# Shaping a minibinder against YbcL

The target is the UPF0098 protein YbcL from Escherichia coli: FQVTSNEIKTGEQLTTSHVFSGFGCEGGNTSPSLTWSGVPEGTKSFAVTVYDPDAPTGSGWWHWTVVNIPATVTYLPVDAGRRDGTKLPTGAVQGRNDFGYAGFGGACPPKGDKPHHYQFKVWALKTEKIPVDSNSSGALVGYMLNANKIATAEITPVYEIK

The starting design is a minibinder of 91 residues: QELPKLPVKELDLDNMTPAEENELIDFQQKAASDMMKAGLTKAERKAYVMDRFGLETEEDLEEYLEFLKNNPKFQLFYNYVMAEDGKFAGP

A model of the two together, with the target as the first chain:
């Protein structure tokens, strides 16, 4: 089970397209494309998460959660994380990111921090549906995904503001 | 260039539509960026919020700040507005 992207690579710095727009950051706030393959037998749905464990919160920072991606779908386009949900497959649901809205929120780490790691994960799940809505926290979504996972695939770009 | 006003007293803060919530969140994110660029003190940030969000009295401001504090969607903005000078760090 593997994931690739045309825009992000593990260990590489995010481009400004994937940086947040707000709180002093002036990025494009655009989710990168994701393509996955090698789907495990018994997969009923997929989820996508973006989580920064390096955020100085004691609990990281959930940048994006998406659940209920149909088992027939193996790709999300650039900007799939739009708040209006128009680039997501039918049935997919976005939880609330830690910026406070349903959708993708880009990187905006503290100036002078060591590079933060942004864990882009695709989850293959043994259940067809996860009960998430636009108010579901990243921690709650992550809890439900871990309870139902078959496998995960990850790309972990980095970002810092000097 | 100057952020237009968003008079929050015209919103039903307990029953906003998704579009109204998104507009308020976007406004807050931009307001925080503008205040950070200007290097405002805590007192100046509170005055900026009072002016840009259409709050007319100190009581109006206190009620709005309490709403932000108690709502997970707006707590990051609350934390910035109320941070001691130089003490706010992004995520």
């Amino acid at each position: 089970f593997q994931v690739t992207s045309n825009e992000i690579k593990t260990g590489e710095q995010l481009t400004t397209s994937h940086v947040f727009s707000g709180f002093g950051c002036e990025g494009g706030n655009t989710s990168p494309s994701l393509t996955w393959s090698g789907v495990p037998e018994g997969t009923k749905s997929f989820a996508v998460t973006v989580y920064d464990p390096d955020a100085p919160t004691g609990s990281g920072w959930w940048h994006w959660t998406v659940v209920n991606i149909p088992a027939t779908v193996t790709y999300l386009p650039v900007d799939a994380g739009r708040r209006d949900g128009t680039k997501l497959p039918t049935g997919a649901v976005q939880g609330r990111n830690d910026f406070g809205y349903a959708g993708f929120g880009g990187a905006c780490p503290p100036k002078g921090d060591k590079p933060h790691h942004y864990q882009f994960k695709v989850w293959a799940l043994k259940t067809e549906k996860i009960p998430v809505d636009s108010n579901s926290s990243g921690a709650l979504v992550g809890y439900m995904l871990n309870a139902n996972k078959i496998a995960t695939a990850e790309i972990t770009p980095v970002y810092e503001i000097k | 260039q100057e952020l237009p006003k968003l008079p929050v007293k015209e919103l039903d803060l307990d029953n906003m539509t998704p579009a109204e919530e998104n507009e308020l969140i976007d406004f807050q994110q931009k307001a925080a960026s503008d205040m950070m660029k200007a290097g405002l003190t805590k007192a100046e940030r509170k005055a900026y919020v009072m002016d840009r969000f259409g709050l007319e009295t100190e009581e109006d401001l206190e009620e709005y700040l309490e709403f932000l504090k108690n709502n997970p969607k707006f707590q990051l903005f609350y934390n910035y507005v109320m941070a001691e000078d130089g003490k706010f760090a992004g995520p």

The site consists mostly of loops. Target Phe23 is surrounded by side chains from the binder's helix 1, helix 4 and C-terminal tail. Nearby, the target offers more aromatic surface at Trp61, Phe99 and Tyr101, and charges at Glu26, Arg83 and Arg96.

All structures and binding effects here are computed, and none has been measured. Each mutant is made from, and compared with, the current lead, meaning the best design so far. Replacements are always in the binder.

## The aromatic patch and the tail

The first mutant combines Met36→Ser, Phe77→Val and Pro91→Trp. Met36 and Phe77 both touch target Phe23, while Pro91 rests on target Trp61 and Phe99. It scores below the starting design, and its placement is too uncertain to read contacts from. Shrinking two hydrophobic side chains may leave the target ring poorly covered.

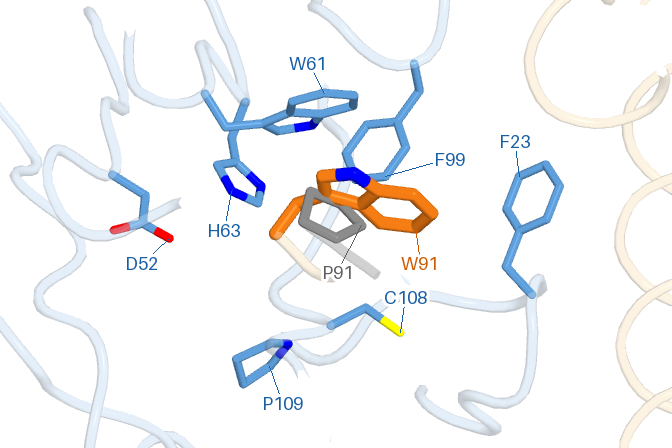
Pro91→Trp near target Phe23, Trp61 and Phe99, with the old side chain gray, the new one orange and target residues blue. Only one of the repeated predictions is pictured each time, with dashes for its possible hydrogen bonds; the text follows the consensus of the predictions, so the two can differ.

Next come Pro72→Tyr, Phe88→Val and Ala89→Ile, all in loops. Pro72 grazes target Arg96, Phe88 meets target Phe23, and Ala89 lies against target Pro110. Predicted affinity is lower, with no reliable binding geometry. Losing an aromatic partner for target Phe23 is one possible cause.

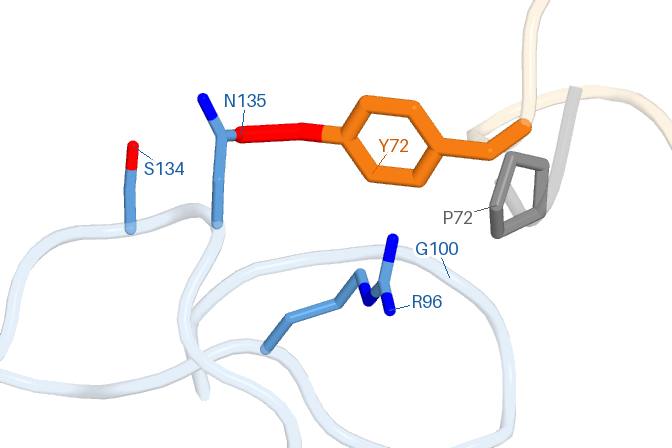
Pro72→Tyr with target Arg96, Gly100 and Asn135.

Leu76→Ile alters a helix 4 contact with target Phe23 and Trp61, while Pro91→Trp enlarges the residue on target Trp61 and Phe99. The score is essentially unchanged. Ile76 keeps its partners, and Trp91 reaches target Phe23 and hydrogen-bonds through its backbone to target Cys108 and Tyr118. Contacts lost by binder Lys73 and Phe77 may offset those gains.

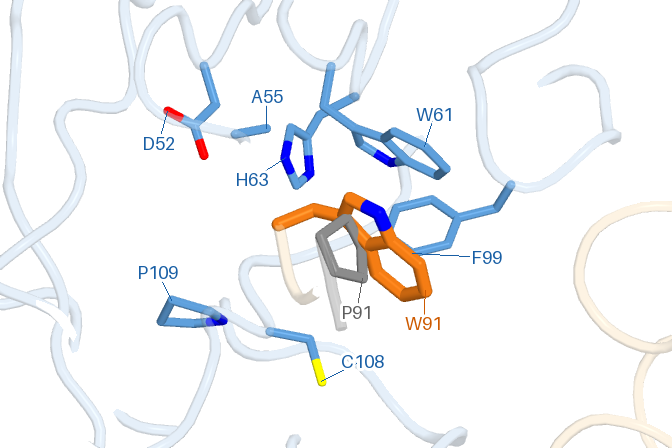
Pro91→Trp among target Ala55, Trp61, Phe99 and Cys108.

Pro91→Val changes the same tail position, alongside Asp26→Gln at a salt bridge to target Arg83. This mutant scores about level with the starting design, which remains the current lead. Val91 adds target Ala55 and makes the backbone bonds that tryptophan does, while Gln26 merely leans on the arginine. Better tail contacts could be balancing the lost charge pair.

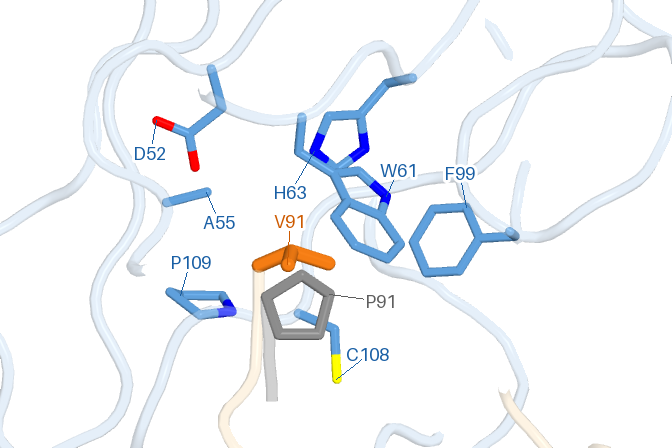
Pro91→Val among target Ala55, Trp61, Phe99 and Cys108.

Ala32→Gln and Leu76→Ile both change residues touching target Phe23. Together they are predicted to diminish binding sharply, and no dependable complex emerges. Since Ile76 is tolerated in an earlier mutant, suspicion falls on glutamine, which may not fit the space alanine occupies.

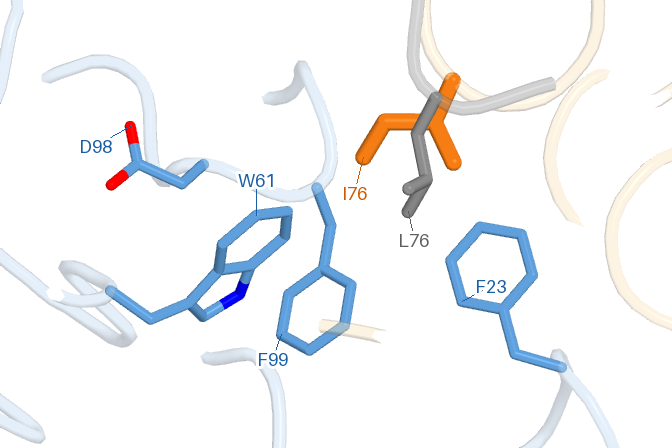
Leu76→Ile beside target Phe23, Trp61 and Phe99.

## Helix 1 along the target loops

The next mutant carries Asp14→Glu, Asn22→Asp, Ile25→Leu and Asp60→Glu. Ile25 sits against target Tyr101, Asn22 brushes target Arg83 and Tyr101, and the other two have no lasting contact. It is inferior by the score, and its docking is uncertain. Isoleucine's shape may matter against the tyrosine, though nothing isolates that replacement.

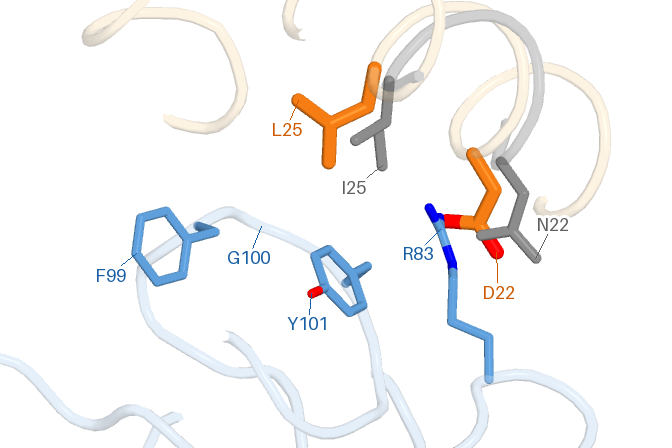
Ile25→Leu and Asn22→Asp with target Arg83, Gly100 and Tyr101.

Ala19→Glu, Gln29→Asn and Ala89→Pro arrive together. Ala19 has no steady partner, Gln29 touches target Phe20 and Phe23, and Ala89 meets target Pro110. The set is predicted to boost binding and becomes the current lead. Asn29 keeps a backbone hydrogen bond to target Phe23 and adds target Gly22, while Pro89 only skims its partner. A shorter residue 29 may fit the target loop more easily.

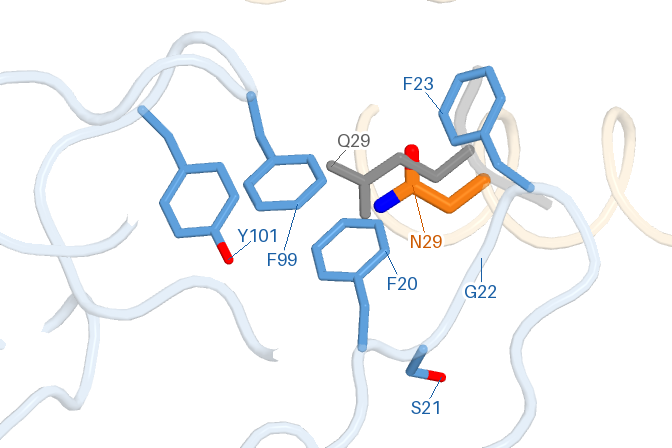
Gln29→Asn against target Phe20, Gly22 and Phe23.

Ile25→Met, Ser33→Ala and Lys73→Arg follow. Ile25 contacts target Tyr101, Ser33 hydrogen-bonds to the backbone of target Phe23 and Gly24, and Lys73 touches target Gly100. Predicted affinity is far lower, and the binder cannot be placed reliably. Alanine lacks the hydroxyl for those bonds, a plausible contributor.

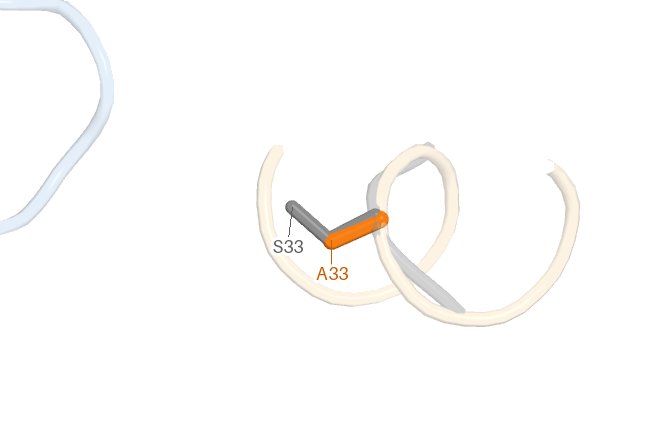
Ser33→Ala, with the previous binder superimposed on the new pose.

Asp26→Gln again removes the charge facing target Arg83, now with Pro91→Asp where proline touches target Trp61, Phe99 and Cys108. The pair scores far below the current lead, without a trustworthy pose. Gln26 is tolerated earlier alongside Val91, so a carboxylate side chain in the aromatic patch is the likelier problem.

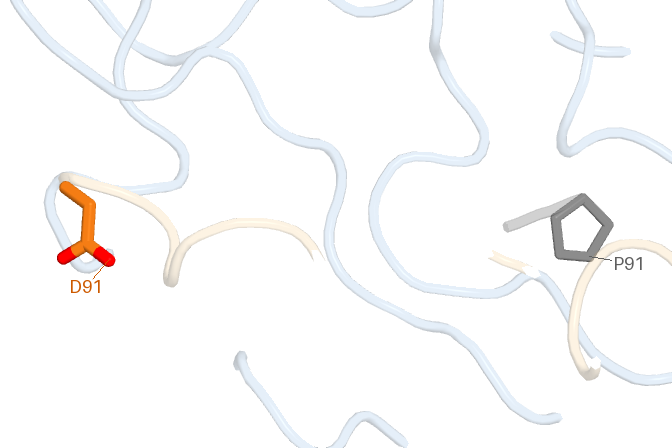
Pro91→Asp, with the previous binder overlaid on the new pose.

Asn22→Asp changes a neighbor of target Arg83, and Asn29→Ala trims the residue against target Phe20, Gly22 and Phe23. This mutant is superior by the score, and both replacements carry forward. Ala29 now contacts only target Phe23, keeping the backbone bond, which needs no particular side chain. Asp22 still rests on the arginine and may benefit from its opposite charge, although no salt bridge appears.

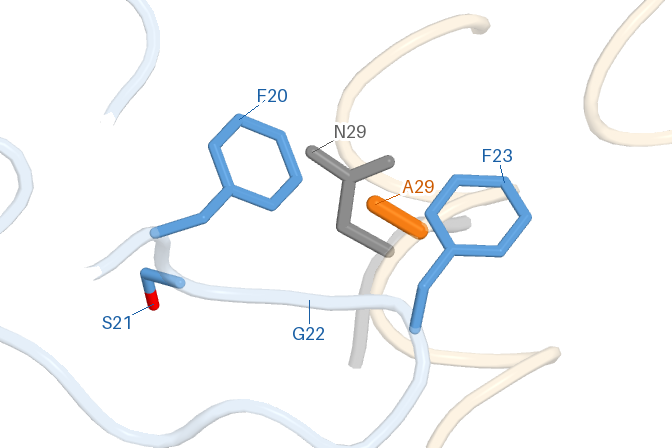
Asn29→Ala beside target Phe20, Ser21, Gly22 and Phe23.

## Around target Phe23

Asp14→Glu, at a position without steady target contact, is paired with Leu76→Met, where leucine now touches target Phe23, Trp61 and Phe99. Predicted affinity is higher, making this the current lead. The contacts are unchanged and do not explain the gain.

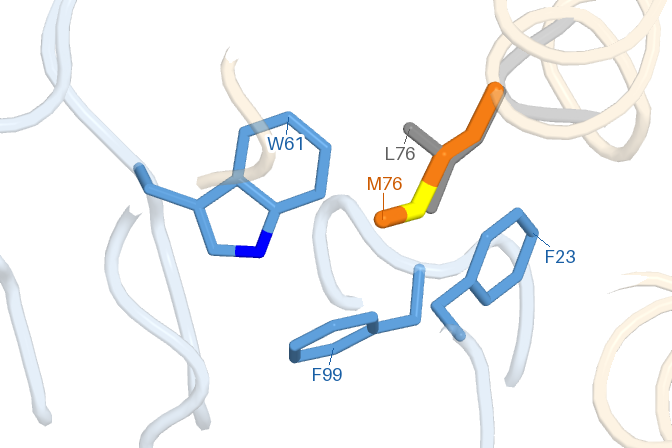
Leu76→Met with target Phe23, Trp61 and Phe99.

Asp22→Glu lengthens the side chain on target Arg83, and Met36→Lys puts a charge where methionine covers target Phe23. The result scores below the current lead. Glu22 gains a salt bridge to the arginine, and Lys36 trades packing for a hydrogen bond to the phenylalanine's backbone. Polar bonds compete with water, so they may not repay the lost hydrophobic contact.

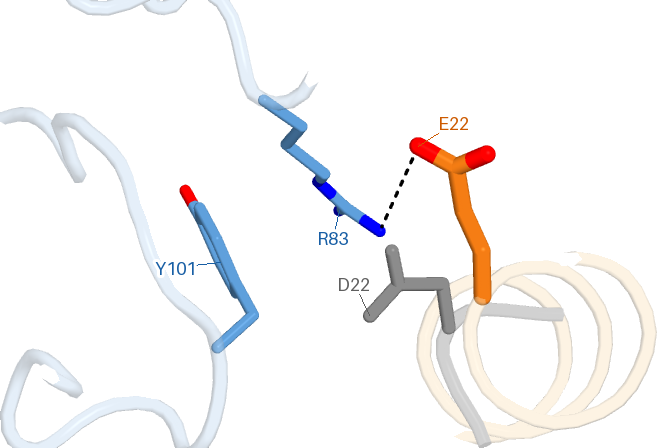
Asp22→Glu near target Arg83 and Tyr101.

Lys37→Tyr and Phe88→Glu act on a salt bridge with target Glu26 and a contact with target Phe23, respectively. They are predicted to diminish binding greatly, leaving the arrangement unresolved. Either breaking the charge pair or bringing an acid toward the ring could be responsible.

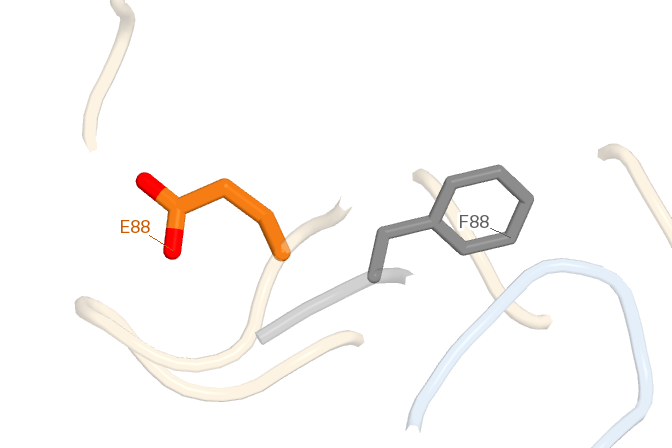
Phe88→Glu, with the previous binder aligned to the new pose.

Met76→Leu restores leucine against target Phe23, Trp61 and Phe99, while Gly90→Phe enlarges a tail residue that lightly brushes target Pro56, Cys108 and Pro110. The mutant is far inferior by the score. Leu76 keeps the same partners, and Phe90 reaches target Phe23, Phe99 and Cys108, but binder Pro91 loses target Phe99, and binder Ile25 and Lys73 lose target Gly100. The added ring may push the binder out of its fit.

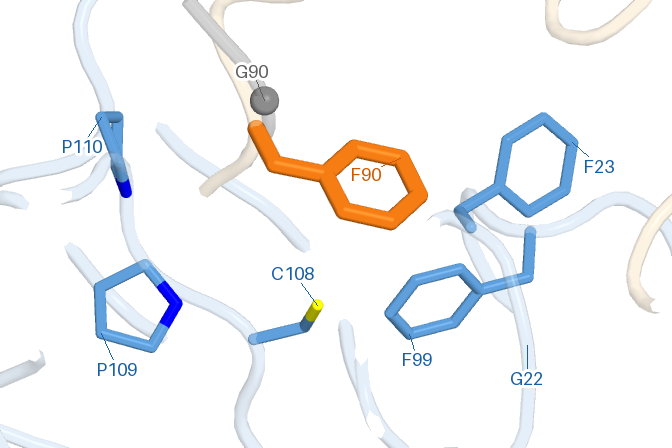
Gly90→Phe among target Phe23, Phe99, Cys108 and Pro110.

Another mutant combines Tyr48→Asp, Met76→Leu, Asn79→Lys and Pro89→Ala. Tyr48 and Asn79 lack steady target contacts, Met76 lies on the aromatic patch, and Pro89 grazes target Pro56 and Pro110. It scores above the current lead and takes its place. Ala89 settles against target Pro110, Leu76 retains the aromatic contacts, and the new charges find no lasting target partner. Closer tail packing may help, but the credit cannot be divided.

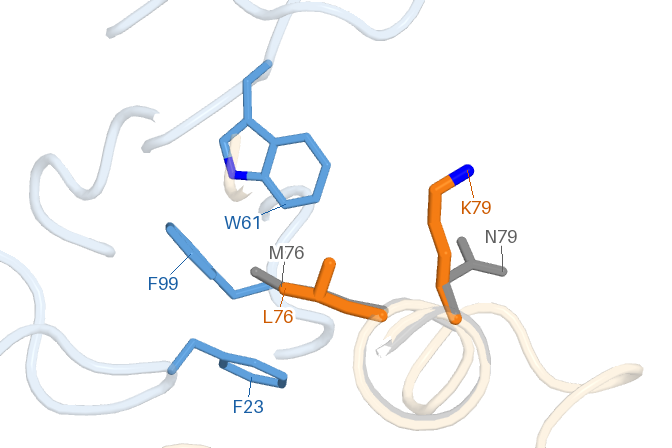
Met76→Leu and Asn79→Lys with target Phe23, Trp61 and Phe99.

Ile25→Phe, Ala29→His, Met36→Ser and Phe77→Leu come as a set. Ile25 lies on target Gly100 and Tyr101, and the other three touch target Phe23. Predicted affinity is much lower, with no convincing placement. Crowding at binder positions 25 and 29 could combine with thinner packing at 36 and 77.

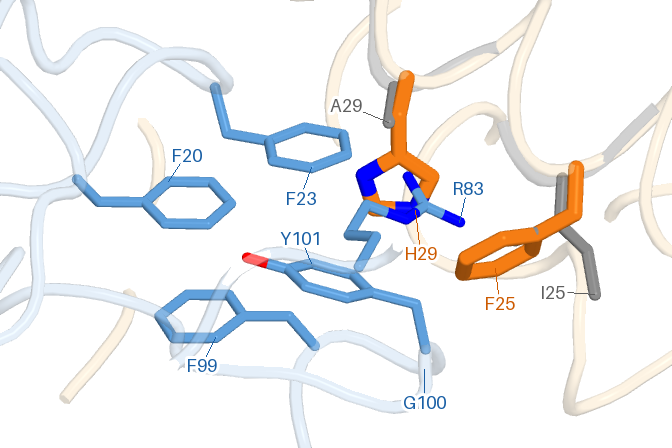
Ala29→His and Ile25→Phe with target Phe20, Phe23 and Tyr101, the previous binder overlaid on the new pose.

## What YbcL wants from a binder

The best design carries Asp14→Glu, Ala19→Glu, Asn22→Asp, Gln29→Ala, Tyr48→Asp and Asn79→Lys, with Leu76 and Ala89 back as they began. It scores far above the start, and its interface is modelled with confidence.

Its sequence is: QELPKLPVKELDLENMTPEEEDELIDFQAKAASDMMKAGLTKAERKADVMDRFGLETEEDLEEYLEFLKNNPKFQLFYKYVMAEDGKFAGP

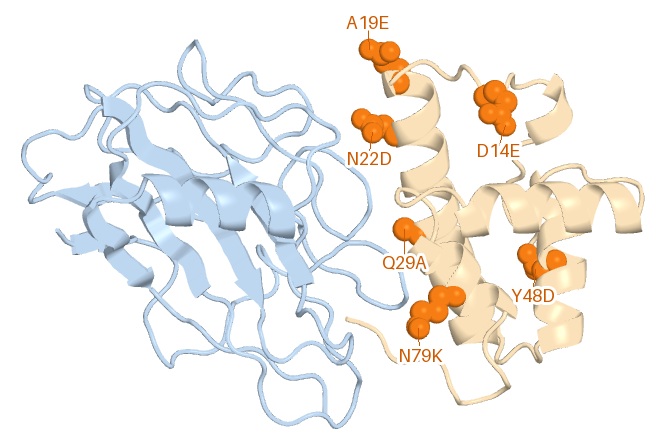
The final complex, with the target pale blue, the binder pale orange and side chains that differ from the start as orange spheres.

The predictions favor a hydrophobic enclosure for target Phe23, built from binder Met36, Phe77 and Phe88, leucine or methionine at 76, and small residues at 29 and 32. The backbone of binder residue 29 and the hydroxyl of Ser33 fasten that target loop with hydrogen bonds. Elsewhere on helix 1, the favored design keeps Ile25 against target Tyr101 and aspartates at 22 and 26 beside target Arg83.

In the binder's tail, the predictions favor a compact residue at 89, glycine at 90 and a nonpolar residue at 91, where proline, valine and tryptophan all appear acceptable. They disfavor charges at 36, 88 or 91, added bulk at 32 or 90, removing the Ser33 hydroxyl, and shrinking the side chains that cover target Phe23 from positions 36, 77 and 88. Because every mutant changes several residues, each of these preferences remains an inference.